Client: The target is a nucleotide-binding universal stress protein of the UspA family, from Halolamina.

Target sequence: MYRILLPVDHDPDRLDEQLDALFDLPGQAELSVTVIHIHEEVDIPADEAGEYIIDSLNRDIAELQGIPETVDRAVSELEDAGIFDDLQTAVGEPIDEIIEAGESLDVDAYLLAAKRRSPVGKAIFGSVTQGIIARAEQPVIVA

Starting minibinder: SEEVKAFAKEMKESGMKGIAILIIKKKDKTETYIFDKNGNVIASFELKKDEDSLKEFWKKLKEAIKKAQ

Modelled complex:
């Protein structure tokens, strides 16, 4: 049993790359995948009255944003493949929350997508991918 | 090989706490590269779609984690 943390945002192309790599692994029935989605907080400088409004918004932000279609698709495809374990959501800074979840769950690896690949084959990382690579003690798989 | 070099450069510039694995899917094969904390390739192999390749992947990954510590 190999436990994978799969962070999923709203980009369907990024999810396609993640799932493509995951399903290319032979013997995938040995995988146990937890999907995580982070609702990013609003972080706008404001005076004291504005900070109250922003704090109130952030308390409800998960409900206000809802679950992206990408997350629903990821869960459905993982369930169909028999390797879905859990969906976790959190509110906060994506890198912090993903690392905290990976440590709390004691995952065997993170599976992330590169932002895109250039015509000359250069991978371009998103800031979340770079941050996870810099901070994760467990292996980080980039697809 | 240029994608591997670009990935290694990004990892050296960003810093790494643990190891990283780059999976490159080509038309007729899937290549896997394992990088240590310094951004050096410490293992490479081709993923084949059979049970032995999956066991070998996870075995090599666990071995690389131990060596990186």
């Amino acid at each position: 049993m190999y436990r994978i943390l799969l962070p999923v945002d709203h980009d369907p192309d990024r999810l396609d790359e993640q799932l493509d790599a995951l399903f290319d692994l032979p013997g995938q029935a040995e995988l146990s995948v937890t999907v995580i989605h982070i609702h990013e907080e609003v972080d706008i400088p404001a005076d004291e009255a504005g900070e109250y409004i922003i704090d109130s918004l952030n308390r409800d932000i998960a409900e206000l944003q809802g679950i992206p279609e990408t997350v629903d698709r990821a869960v459905s495809e993982l369930e169909d493949a028999g390797i879905f374990d859990d969906l976790q959501t959190a509110v906060g800074e994506p890198i912090d929350e993903i690392i905290e979840a990976g440590e709390s769950l004691d995952v065997d690896a993170y599976l992330l997508a590169a932002k895109r690949r250039s015509p000359v084959g250069k991978a371009i990382f998103g800031s979340v991918t770079q941050g996870i690579i810099a901070r994760a003690e467990q292996p980080v798989i980039v697809a | 090989s240029e994608e591997v070099k670009a990935f290694a450069k990004e990892m050296k510039e960003s810093g790494m706490k643990g190891i990283a694995i780059l999976i490159i899917k080509k038309k007729d094969k899937t290549e896997t590269y394992i990088f240590d904390k310094n951004g050096n390739v410490i293992a490479s192999f081709e993923l084949k779609k059979d049970e032995d390749s999956l066991k070998e992947f996870w075995k090599k990954l666990k071995e690389a984690i131990k060596k990186a510590q």

Where is the site?

Consultant: The binder's first strand pairs with the target strand at V140 and V142. Its first helix lies against target F125 and I133, its second against target Y2, P26 and P139. All structures and effects on binding here are computational predictions, not measurements.

Client: The first candidate is F7->Y/L22->Q. Binder F7, in the first helix, rests on target F125 and V142; strand residue L22 grazes target R117 and V142.

Consultant: It ranks worse than the start, which remains the current lead. The binder cannot be placed reliably, so contacts offer no explanation.

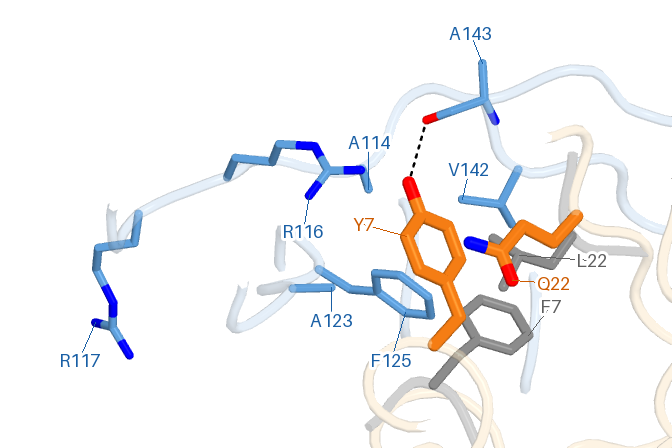
F7->Y/L22->Q near target F125 and V142, with old side chains gray, new ones orange and target residues blue. Each close-up shows one of several predicted models, with close polar atoms joined by dashes; the description keeps to bonds found in a majority of the models.

Client: And E2->D/G18->K? Binder E2 has no steady partner; loop residue G18 forms a backbone hydrogen bond with target A136.

Consultant: Predicted affinity decreases sharply. The modelled arrangement is too uncertain to show why.

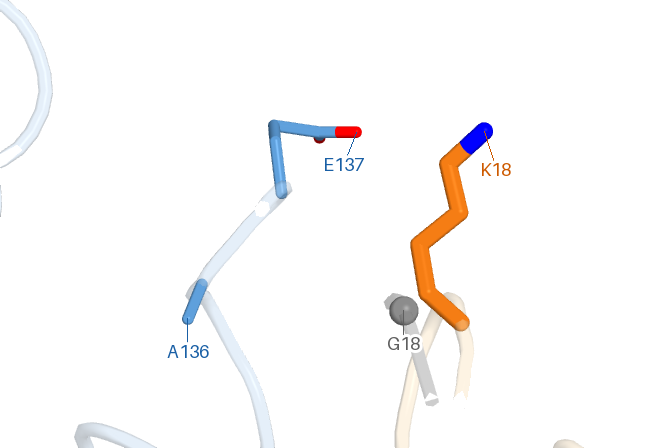
G18->K beside target A136 and E137.

Client: What about M11->F/S14->V, in the first helix? M11 touches target I133, while S14 skims target Q130 and A134.

Consultant: This is expected to enhance affinity and becomes the current lead. F11 reaches target F125, I133 and V142; V14 meets target F125, Q130, I133 and A134. Together they probably bury this largely hydrophobic patch better.

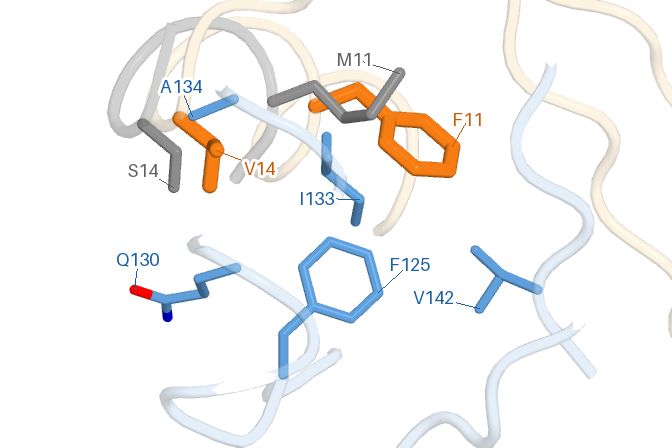
M11->F/S14->V against target F125, I133 and A134.

Client: Next is F7->Y/L54->A. F7 now contacts target A114, R117, A123 and F125; L54, in the second helix, meets target P26 and G27.

Consultant: It ranks better, and both changes stay. Y7 keeps those partners except R117, and A54 keeps P26. The contacts don't explain the gain, but tyrosine's earlier setback may have come from L22->Q.

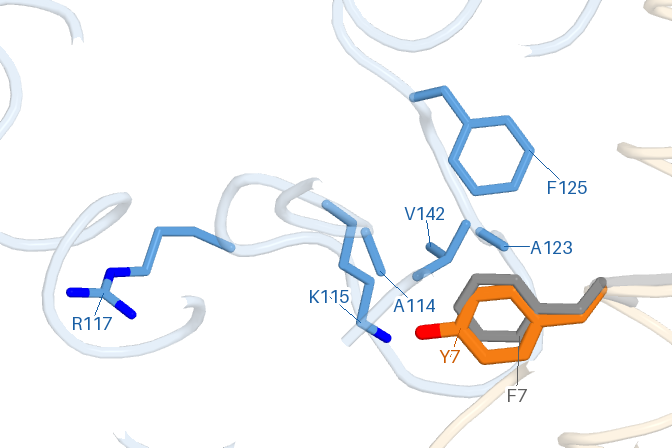
F7->Y among target A114, A123 and F125.

Client: How does F11->I/I19->W fare? F11 covers target F125, I133 and V142; strand residue I19 touches target P139 and pairs with V140.

Consultant: It is predicted to destabilize the complex greatly. W19 retains the same partners, but I11 holds only target F125. Lost aromatic coverage may matter, though tryptophan's bulk could too.

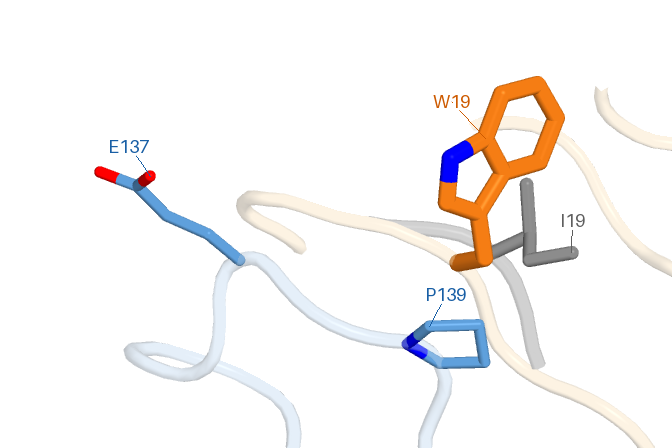
I19->W near target E137 and P139.

Client: Consider L22->Y/I23->L, on the strand. L22 brushes target V142; I23 lies on target I141 and hydrogen-bonds to the V142 backbone.

Consultant: It ranks far worse. Y22 packs against target V142 and L23 keeps its contacts, while binder W58 loses a hydrogen bond to target P26. That hardly explains the drop; perhaps isoleucine's branching suits the strand better.

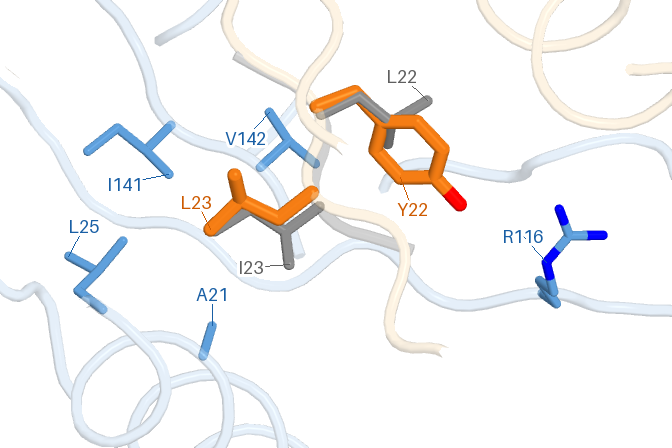
L22->Y/I23->L beside target I141 and V142.

Client: And L22->M/F57->A? L22 only skims target V142, while F57, in the second helix, leans on target L25 and P26.

Consultant: The pair is computed to be unfavorable. M22 remains peripheral and A57 scarcely reaches target P26, suggesting that useful packing goes with the ring.

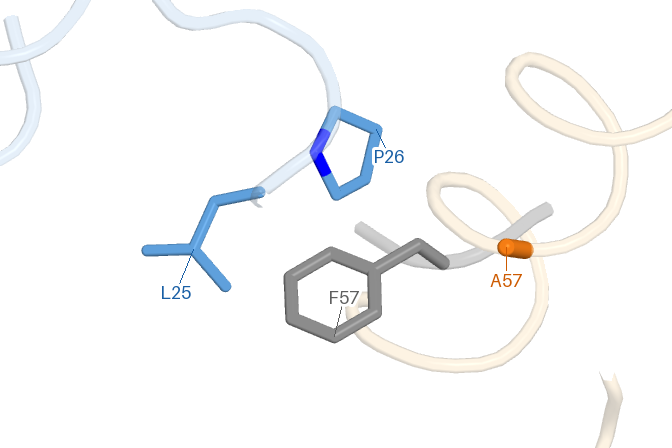
F57->A opposite target L25 and P26.

Client: What of L22->F/I23->F? Again L22 grazes target V142, and I23 holds target I141 and the V142 backbone.

Consultant: Predicted affinity decreases steeply. F22 contacts target V142 and F23 reaches target A21, L25 and I141, but its backbone bond disappears. The rings may distort the strand pairing.

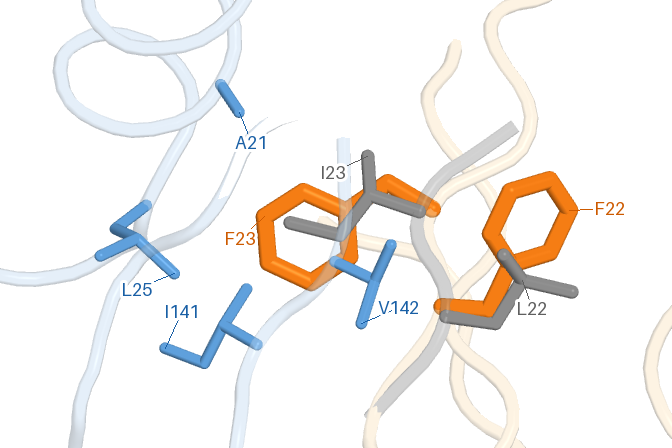
L22->F/I23->F with target A21, L25, I141 and V142.

Client: Then A6->S/F11->R, in the first helix. A6 brushes target A123; F11 sits on target F125, I133 and V142.

Consultant: This is expected to reduce affinity greatly. S6 has no stable contact, R11 hardly meets target I133, and binder V14 loses target I133 and A134. A charge probably suits this nonpolar patch poorly.

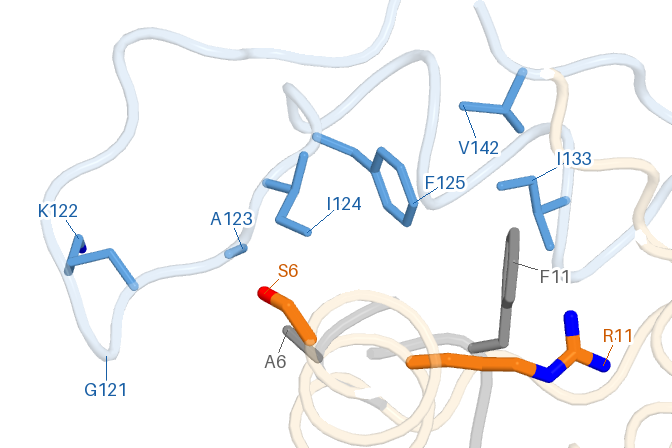
A6->S/F11->R near target A123, F125 and I133.

Client: How about W58->R/I65->Q, in the second helix? W58 touches target Y2 and L31 and hydrogen-bonds to the P26 backbone; I65 touches target P139.

Consultant: It is predicted to stabilize the complex and becomes the current lead. R58 forms a salt bridge with target E30, and Q65 stays on target P139. Charge pairing may help, although neither change is tested alone.

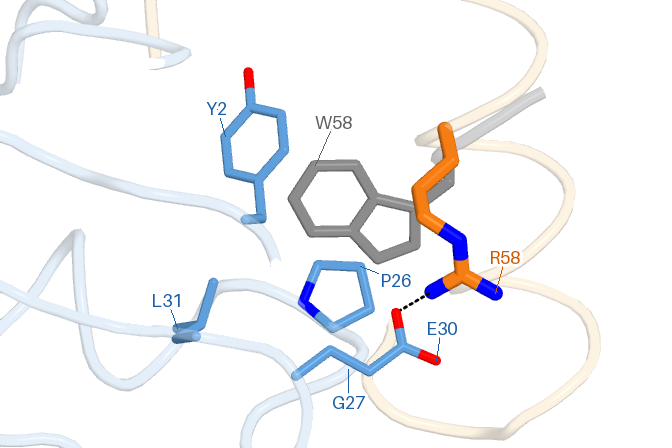
W58->R among target Y2, P26, E30 and L31.

Client: Now V14->G/R58->W. V14 contacts target F125, Q130, I133 and A134, and R58 has that salt bridge.

Consultant: Predicted affinity is essentially unchanged, so the current lead stands. G14 makes little contact, W58 regains its former partners, and binder K17 gains a salt bridge to target E137. Gains and losses may cancel.

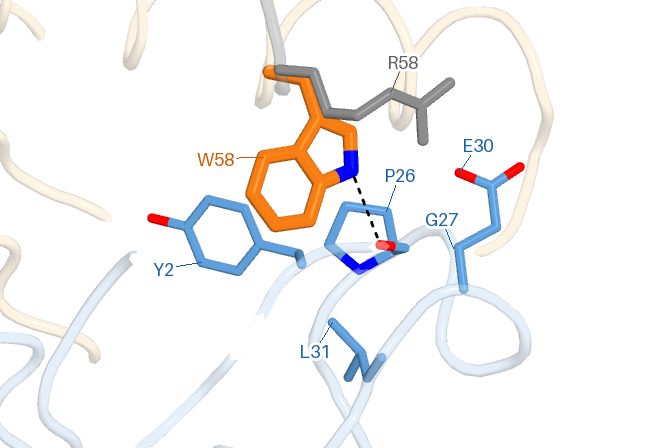
R58->W near target Y2, E30 and L31.

Client: And A20->L/I23->W? Strand residue A20 barely reaches target V140; I23 still holds target I141 and V142.

Consultant: That is computed to be highly unfavorable. L20 meets target I133 and V142, and W23 adds target A21, L25, L111 and A143 while keeping its backbone bond. However, binder F11, V14 and I21 each lose packing, so the bulk may displace them.

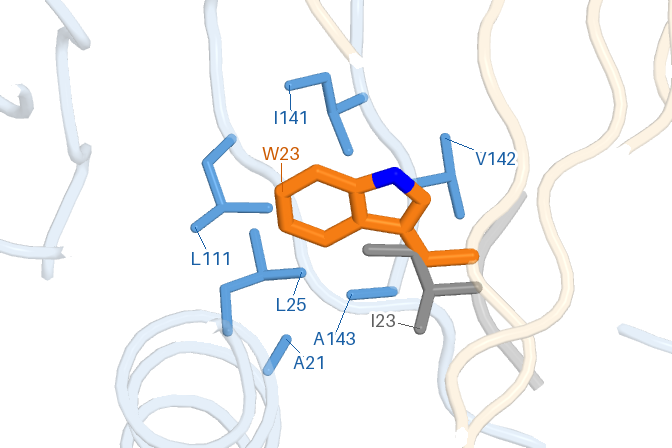
I23->W amid target A21, L25, L111 and I141.

Client: What about I23->T/K25->M? I23 rests on target I141, and K25, further along the strand, forms a salt bridge with target D24.

Consultant: It ranks worse. T23 keeps the backbone bond but loses target I141; M25 touches target D20 and D24 without pairing charges. Either loss could be responsible.

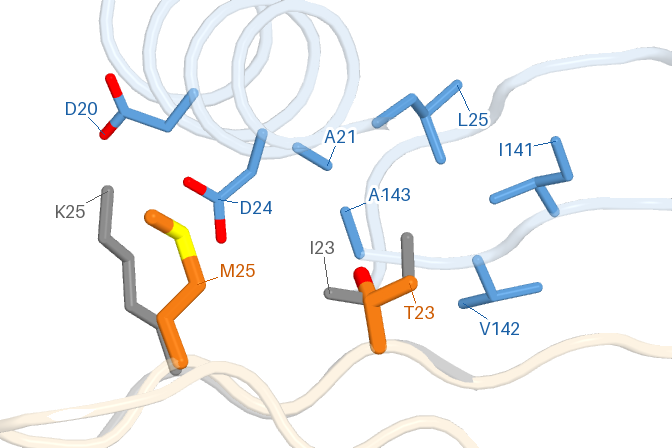
I23->T/K25->M near target D20, D24 and I141.

Client: Next, E3->N/L22->Y. E3, in the first helix, grazes target R116, as L22 does target V142.

Consultant: Predicted affinity decreases. N3 has no steady partner and Y22 stays marginal. Binder L47 loses target D24, but the contacts give no clear cause.

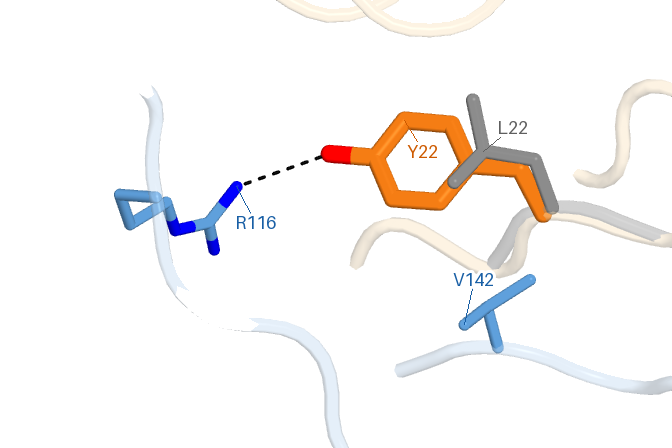
L22->Y beside target R116 and V142.

Client: And I23->P/K49->A? I23 holds target I141 and V142; loop residue K49 touches target D24 and hydrogen-bonds to the target F23 backbone.

Consultant: This is predicted to destabilize the complex. P23 keeps target I141 and gains a backbone bond to target K115, but loses the one to V142, plausibly because proline lacks an amide hydrogen. A49 loses its partners, which may also count.

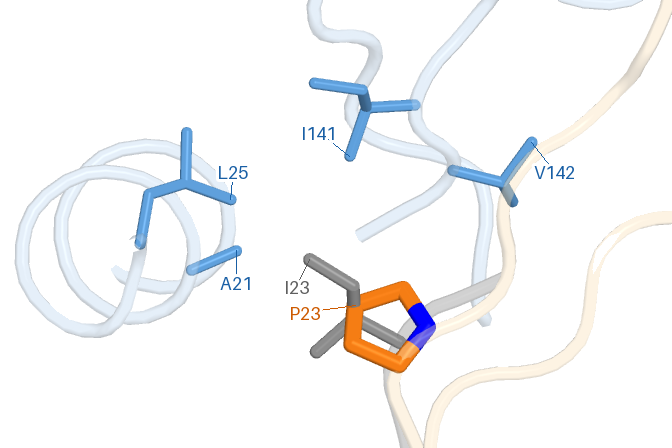
I23->P against target I141 and V142.

Client: How does I19->N/Q65->Y do? Both old residues contact target P139, and I19 pairs with the target V140 backbone.

Consultant: It ranks far worse. Y65 touches target Q138 and P139, while N19 keeps only its backbone bond. Losing nonpolar packing at binder position 19 is a plausible cause, though tyrosine may contribute.

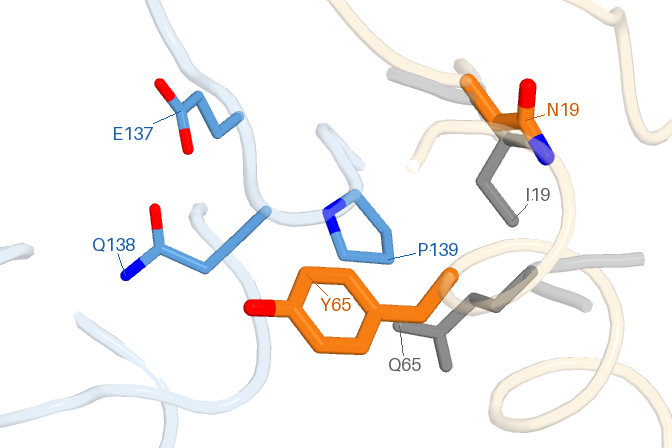
I19->N/Q65->Y around target Q138 and P139.

Client: What of A8->G/G18->F? A8, in the first helix, has no steady target contact; G18 now only brushes target A136 and E137.

Consultant: Predicted affinity increases, and both changes are kept. G8 still has no partner, whereas F18 lies across target E137, Q138 and P139. The ring's added coverage is the likelier reason, though it isn't isolated.

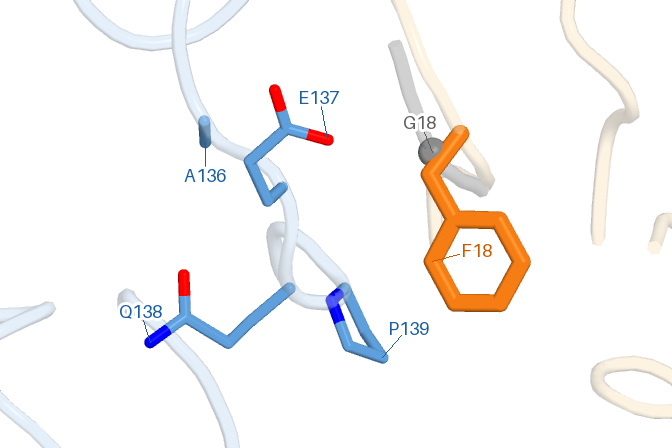
G18->F alongside target E137, Q138 and P139.

Client: Which design is best overall?

Consultant: That last candidate, carrying F7->Y/A8->G/M11->F/S14->V/G18->F/L54->A/W58->R/I65->Q. It ranks far better than the start, and its interface is predicted with confidence.

Final sequence: SEEVKAYGKEFKEVGMKFIAILIIKKKDKTETYIFDKNGNVIASFELKKDEDSAKEFRKKLKEAQKKAQ

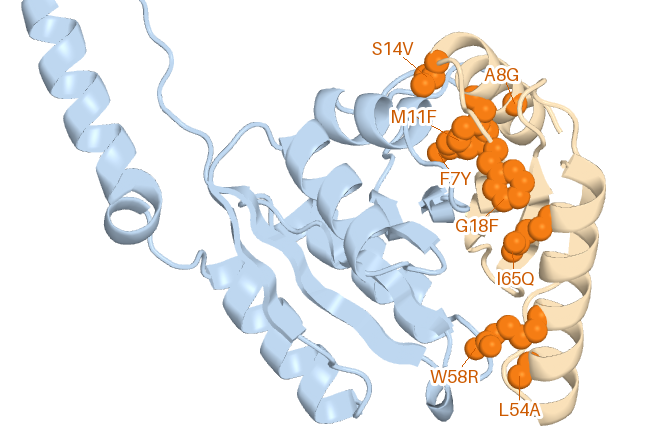
The final complex, with the target pale blue, the binder pale orange and side chains that differ from the start as orange spheres.

Client: So what does this target want from a binder?

Consultant: The predictions favor a strand whose I19, I21 and I23 pair with the target backbone at V140 and V142 while covering target P139 and I141. In the first helix, they favor aromatics at 7 and 11, with valine at 14, over the patch around target F125 and I133. Binder F18 suits the target's E137 to P139 loop, and binder F57 suits target P26. Positive side chains at binder 25, 49 and 58 complement target D20, D24 and E30, though tryptophan also appears workable at 58.

Because changes come in pairs, the cautions are inferences: avoid a smaller or charged residue at binder 11, replacing isoleucine at 19 or 23, substituting L22, or trimming K49 or F57. Extra bulk on the strand is disfavored even when it adds contacts.